Q: The target is a bacterial RelE/ParE family toxin from a type II toxin-antitoxin system. Which part of its surface does this nanobody cover?

Target: MGTAQSQKYLLELRRIIRLLADTPSLGKFRADIGLDILSFPYVSHVIYYVVHEQQLVVFGVLHKRMMPLNHLAEREVI

Starting nanobody: QVQLQESGGGLVQAGGSLRLSCAASGNTFDTDLMGWYRQAPGKEREFVAAIYDDGTPTYADSVKGRFTISRDNAKNTVYLQMNSLKPEDTAVYYCASIQYLYWGQGTQVTVSS

Folding the sequences together gives this model.
């Protein structure tokens, strides 16, 4: 894994998270995971977040092939 | 690299309609979330509408009921039908491939009172 590729991915992810913070309704609600939980697909991953007190809280970024309930219980909130 | 070309902008009187088009070319993406943002003079760019490849749309509150987004996946083209236009809708409208952060160059919409 090259450092330039990792830096590009993180910069783009940061830009996507900013976009979601500005417009949370871009994501799809995931009632199967929990109340008010939203997901947004990005490349091969899915960003999971909620809006709390007018702030975007990302609590998971999982590969699109992962089952969210199994993996989100094991992950820290970002 | 994806190229996004907007068209259909122009000058229209309040209450009128315009239809914007955005053609995607180059490395086109099958599952893109496509959409429209706009930027009025002296203001920040704001979200207008988006549509998933399955046709699921979402809209900013300010345009709900007046604007309709649609897409033709066979042509890699997204449309924004803008009805009941108001002077507040005056802006440069940008087509976006939102998941991949690609942006068009914009098309001007001017709504006169």
């Amino acid at each position: 894994m090259g450092t330039a590729q990792s830096q590009k991915y993180l910069l783009e992810l940061r830009r996507i998270i900013r976009l979601l913070a500005d417009t949370p309704s871009l994501g799809k609600f995931r009632a199967d995971i929990g109340l008010d939980i939203l997901s947004f697909p990005y490349v091969s991953h899915v960003i999971y977040y909620v809006v709390h007190e007018q702030q975007l809280v990302v609590f998971g970024v999982l590969h699109k092939r992962m089952m969210p309930l199994n993996h989100l219980a094991e992950r820290e909130v970002i | 690299q994806v190229q996004l070309q907007e068209s259909g902008g122009g000058l229209v009187q309040a209450g009128g309609s315009l239809r914007l088009s955005c053609a995607a070319s180059g490395n086109t993406f099958d599952t893109d979330l496509m959409g429209w943002y706009r930027q009025a003079p002296g203001k920040e760019r704001e979200f207008v509408a988006a549509i998933y490849d399955d046709g699921t749309p979402t809209y900013a509150d300010s345009v709900k009921g007046r604007f309709t987004i649609s897409r033709d996946n066979a042509k890699n083209t997204v449309y924004l039908q803008m009805n009941s236009l108001k002077p507040e809708d005056t802006a440069v409208y940008y087509c976006a491939s939102i998941q991949y952060l690609y942006w068009g160059q914009g098309t001007q919409v001017t709504v006169s009172s």

A: It covers a largely hydrophobic patch of helices, strand and loops, including target L19, L26, F40, P41 and V43, with the positively charged K28 alongside. All three nanobody CDRs take part, as do framework residues Y37 and F47. Numbering is sequential along each chain, not by an antibody scheme. The structures and all effects on binding are computed, so they are plausible estimates rather than measurements.

Q: What happens in the first trial, Q99L in CDR3?

A: It ranks about the same, and the starting design remains the current lead. Leucine keeps glutamine's contact with target F40, but the hydrogen bond to the P41 backbone gives way to a backbone hydrogen bond with target R15. Elsewhere, CDR2 gains contacts while binder Y37 and L101 lose some, so the changes may cancel.

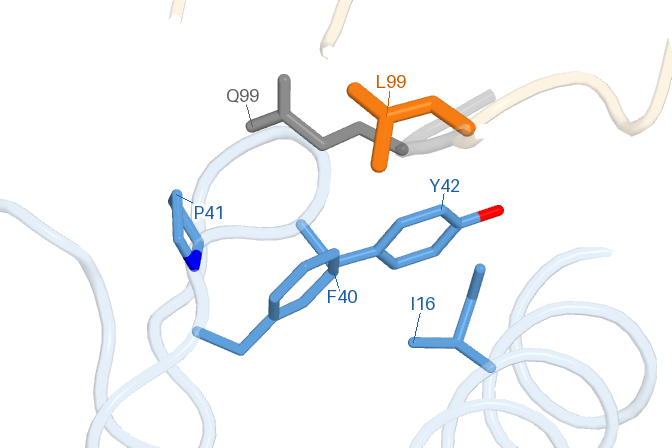
Q99L is shown near target I16, F40, P41 and Y42, with the old side chain gray, the new one orange and target residues blue. Here and below, any dashes link polar atoms that lie close in one sampled model; only those that persist from model to model count as bonds in the text.

Q: What about L33D in CDR1 together with Y100W in CDR3?

A: Predicted affinity decreases. Binder L33 originally rests on target F40, and Y100 on target V43, whereas the variant cannot be placed reliably. A charge beside a phenyl ring may be unfavorable, but either mutation could be responsible.

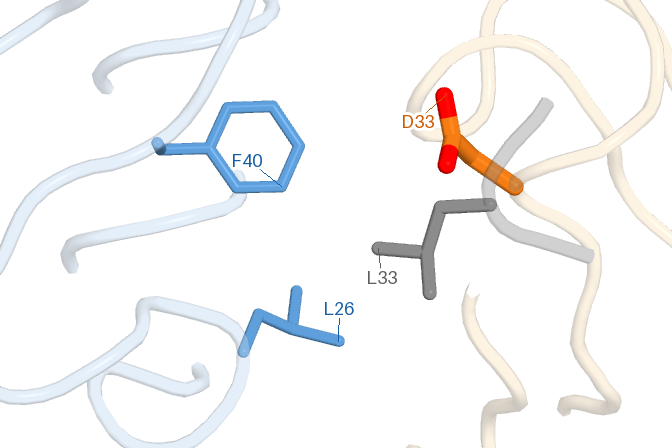
L33D is shown beside target L26 and F40, with the variant laid onto the earlier design's pose.

Q: And Y52K with D54H, both in CDR2?

A: The pair ranks worse. Binder Y52 hydrogen-bonds to the target L26 backbone and lies against K28, with which binder D54 forms a salt bridge. The variant's position is uncertain, but removing an acid and adding a lysine beside target K28 plausibly spoils the charge match.

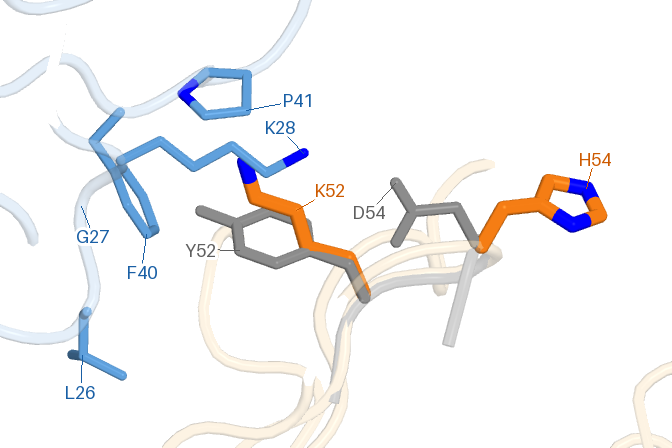
Y52K and D54H are overlaid on the earlier pose, near target L26, K28, F40 and P41.

Q: How does Q99D fare?

A: It is predicted to bind better and becomes the current lead. In place of glutamine's contacts, aspartate sits against target P41, and its backbone hydrogen-bonds to that of target V43. Binder D32 also gains contact with target P41 and a salt bridge to K64, while binder I98 reaches target L19. The benefit may come from how the loops settle together.

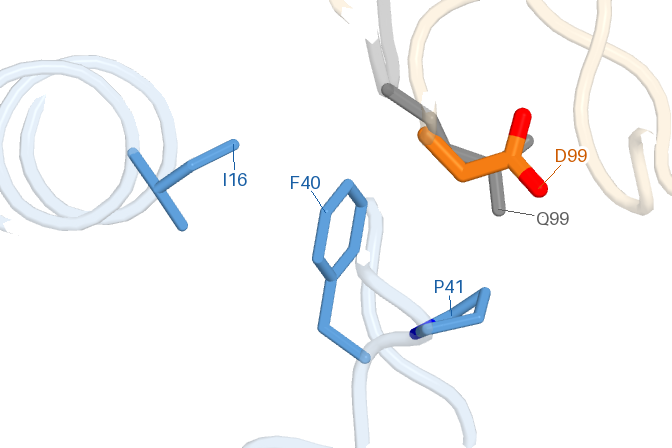
Q99D is shown with target I16, F40 and P41.

Q: What does A50P do in CDR2?

A: It scores below the current lead. Alanine only grazes target L26, yet with proline no dependable binding arrangement emerges. Proline may distort the backbone that supports the loop.

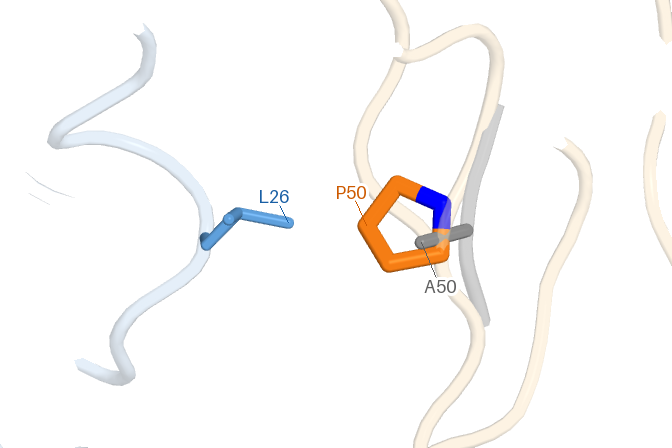
A50P is shown next to target L26.

Q: Back in CDR3, what about D99F?

A: That is a predicted loss. Phenylalanine touches target F40 and P41 but lacks the backbone hydrogen bond to V43. Binder D32 also loses target P41 and K64, and binder I98 loses target F40, suggesting that the large ring displaces its neighbors.

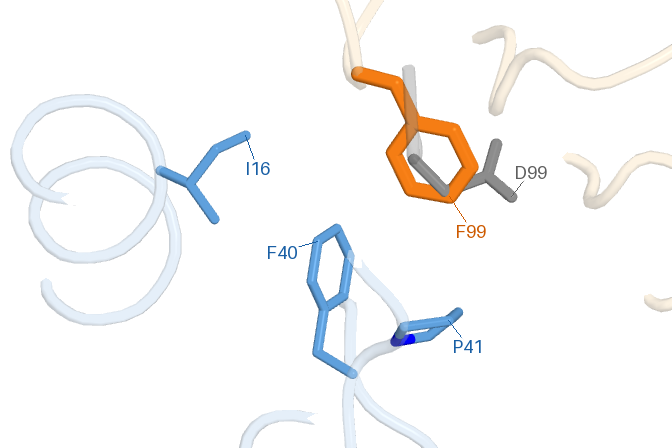
D99F appears with target I16, F40 and P41.

Q: How does Y52F compare?

A: It ranks worse. Tyrosine lies against target L26, K28 and P41 and hydrogen-bonds to the L26 backbone. Phenylalanine lacks the hydroxyl, a likely cause, though its own contacts cannot be assigned with confidence.

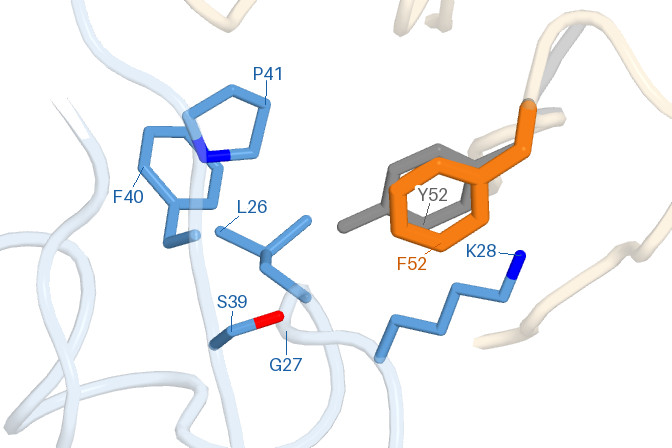
Y52F is shown among target L26, G27, K28, S39, F40 and P41.

Q: And D30Q in CDR1?

A: Predicted affinity is essentially unchanged, and the mutation is not kept. Aspartate only brushes target K64, and glutamine makes no lasting contact, consistent with a peripheral position.

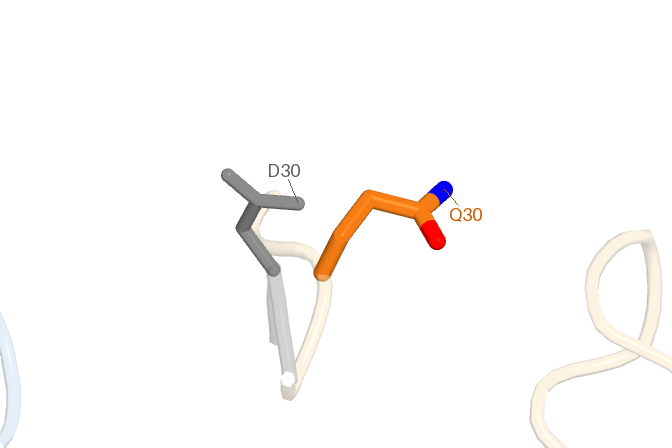
D30Q is shown with no target residue close enough to be drawn.

Q: What comes of Y100M?

A: It scores about level with the current lead, so tyrosine stays. Methionine gives up the contact with target V43. Binder D99 loses its backbone bond to V43 but gains target F40, and binder I98 leaves target L19. The contacts do not clearly explain why this costs so little.

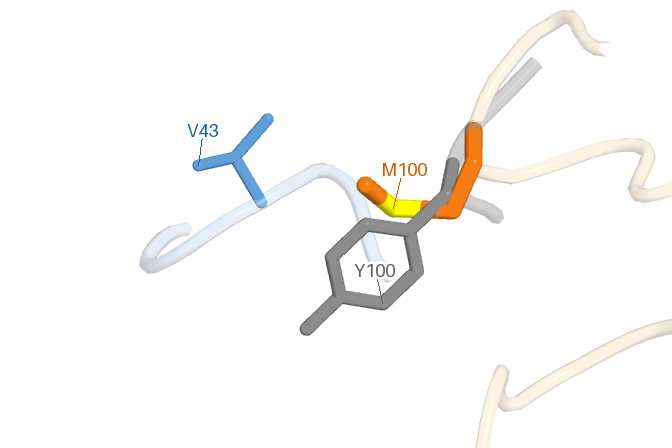
Y100M is shown beside target V43.

Q: What about T58F in CDR2?

A: Predicted affinity decreases sharply. Threonine sits against target S25, and the variant has no trustworthy placement. There may be too little room here for an aromatic ring.

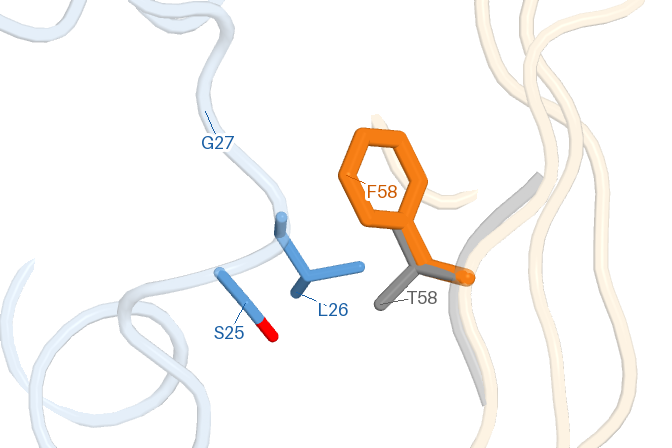
T58F is laid onto the earlier pose, beside target S25, L26 and G27.

Q: How does I98L in CDR3 do?

A: It ranks better and joins Q99D in the current lead. Isoleucine presses against target L19, L26 and F40, while leucine only skims these and I16. Binder Y37 regains its contact with target L19. Perhaps the different branching lets the surrounding surface fit better.

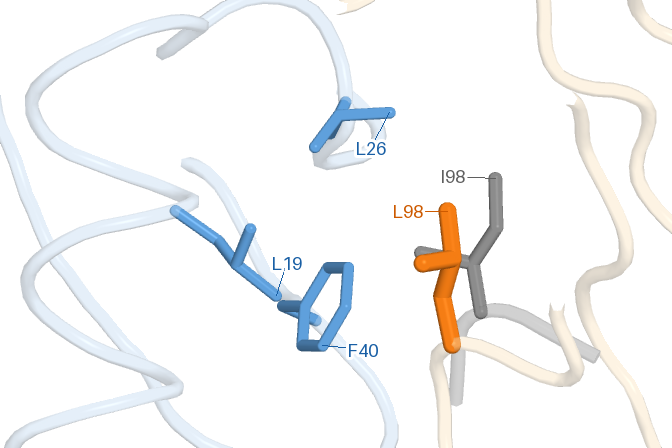
I98L is shown with target L19, L26 and F40.

Q: With L98 in place, what does Y100M do?

A: This time it is predicted to bind far worse. Tyrosine's contact with target V43 fades to a light touch, which hardly explains so large a drop. Only I98L separates this trial from the earlier Y100M, so the effect appears to depend on the rest of the loop.

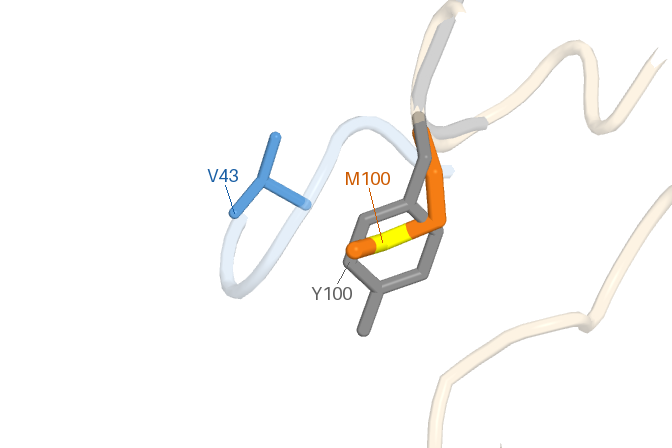
Y100M appears next to target V43.

Q: And L33V in CDR1?

A: Predicted affinity increases, and the mutation is carried forward. Valine keeps leucine's contact with target F40 and adds P41. A shorter hydrophobic side chain may let the nanobody sit more snugly against both rings.

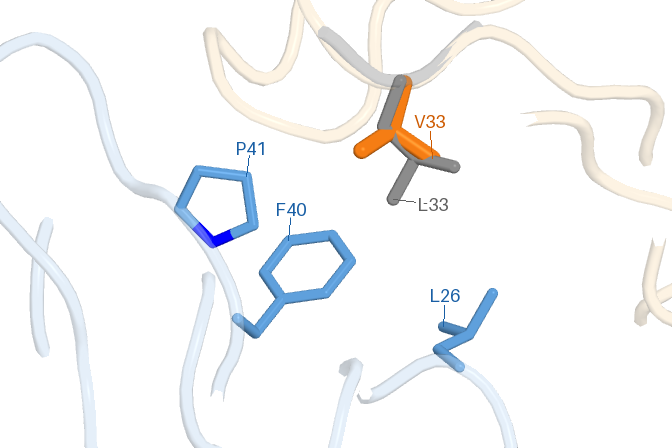
L33V is shown with target L26, F40 and P41.

Q: What happens with Y52M?

A: It brings a large predicted loss. Tyrosine bonds to the target L26 backbone and now contacts K28, F40 and P41; with methionine, the binding arrangement is unresolved. A flexible chain with neither ring nor hydroxyl probably cannot fill those roles.

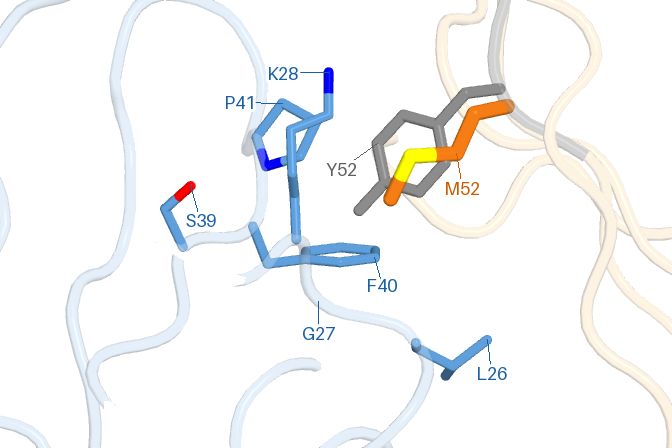
Y52M is shown among target L26, K28, F40 and P41.

Q: How about Y100A?

A: It scores below the current lead. Alanine does not keep tyrosine's hold on target V43. Although binder L98 gains target L26, binder D99 loses its backbone bond to V43, and binder D32 leaves target P41. In this background, tyrosine may help position the nearby loops.

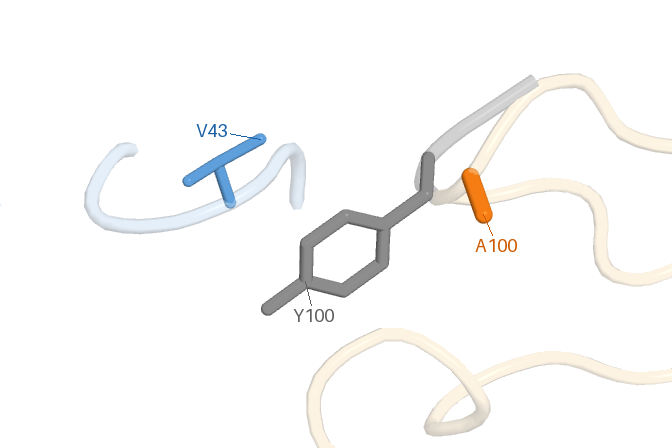
Y100A is shown beside target V43.

Q: What does V33Y do?

A: It ranks far worse. Tyrosine retains target F40 and P41 and adds both contact with L26 and a hydrogen bond to its backbone, but binder D32 loses target P41. Crowding is a possible reason; extra contacts need not mean a better fit.

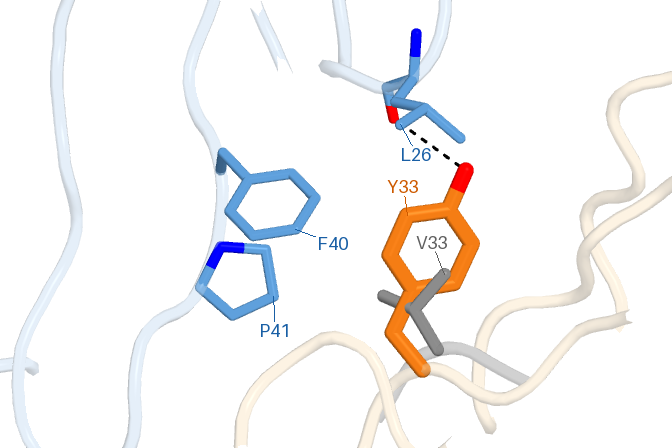
V33Y appears with target L26, F40 and P41.

Q: How does Y52F fare on the current lead?

A: Again it is predicted to bind worse. The ring lies against target L26, G27, K28 and P41, but the F40 contact and the hydrogen bond to the L26 backbone are gone. That supports a role for the hydroxyl.

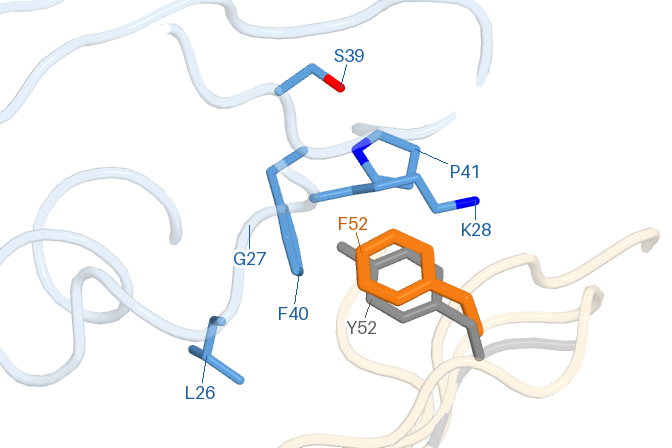
Y52F appears among target L26, G27, K28, F40 and P41.

Q: What about D32E in CDR1 with T56D in CDR2?

A: The pair gives a predicted gain and becomes the current lead. Glutamate preserves aspartate's contact with target P41 and salt bridge to K64. At binder position 56, a faint touch on target K28 becomes a salt bridge. That added charge pairing is a plausible explanation, but neither mutation is tested alone.

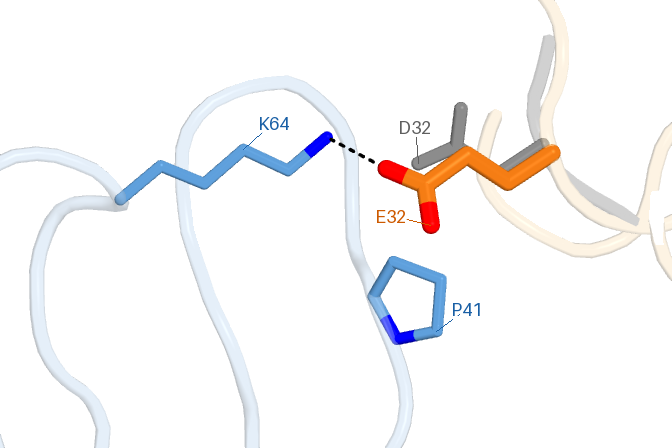
D32E is shown with target P41 and K64.

Q: And V33M?

A: Predicted affinity decreases, so valine stays. Methionine keeps target F40 but trades P41 for L26, and binder D56 loses its salt bridge to target K28. The longer side chain may shift the nanobody's seating.

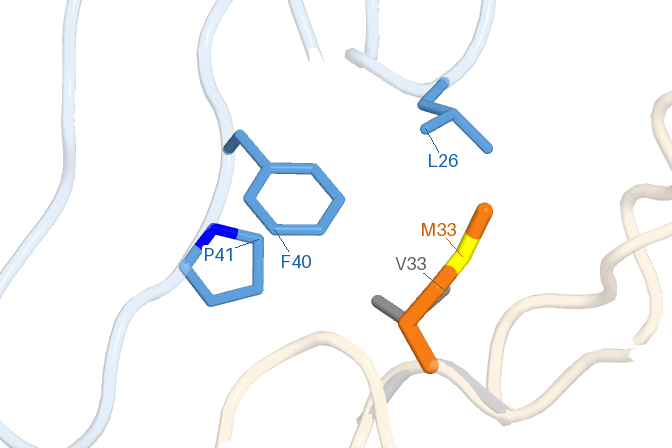
V33M is shown beside target L26, F40 and P41.

Q: Which design ranks best overall?

A: The one carrying D32E, L33V, T56D, I98L and Q99D. It is predicted to bind far better than the start, with a confidently modelled interface.

Its sequence: QVQLQESGGGLVQAGGSLRLSCAASGNTFDTEVMGWYRQAPGKEREFVAAIYDDGDPTYADSVKGRFTISRDNAKNTVYLQMNSLKPEDTAVYYCASLDYLYWGQGTQVTVSS

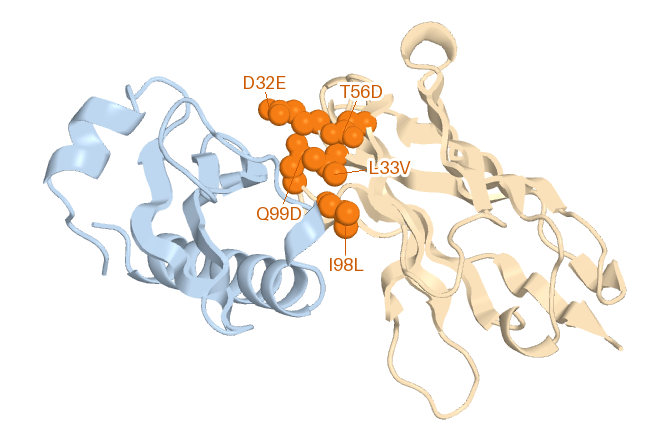
The final complex has the target in pale blue and the binder in pale orange, with side chains that differ from the start as orange spheres.

Q: What does this target want from a binder?

A: The predictions favor a closely fitted hydrophobic center with acids at its edges. Compact binder V33 suits target F40 and P41, and leucine is preferred to isoleucine at binder position 98. Framework Y37 and F47 cover target L19, T23 and L26, while binder L101 meets target E12, I16 and Y42, though none of these three is varied.

Binder position 52 favors tyrosine, with its ring against target K28 and its hydrogen bond to the L26 backbone. Binder D54 and D56 pair with target K28, and binder E32 with target K64. In CDR3, aspartate ranks best at 99, and tyrosine is the safest choice at 100 against target V43, especially alongside L98.

The predictions argue against long or bulky side chains at 33, phenylalanine at 58 or 99, proline at 50 and replacing Y52. They also favor rechecking a seemingly harmless mutation whenever a neighbor changes.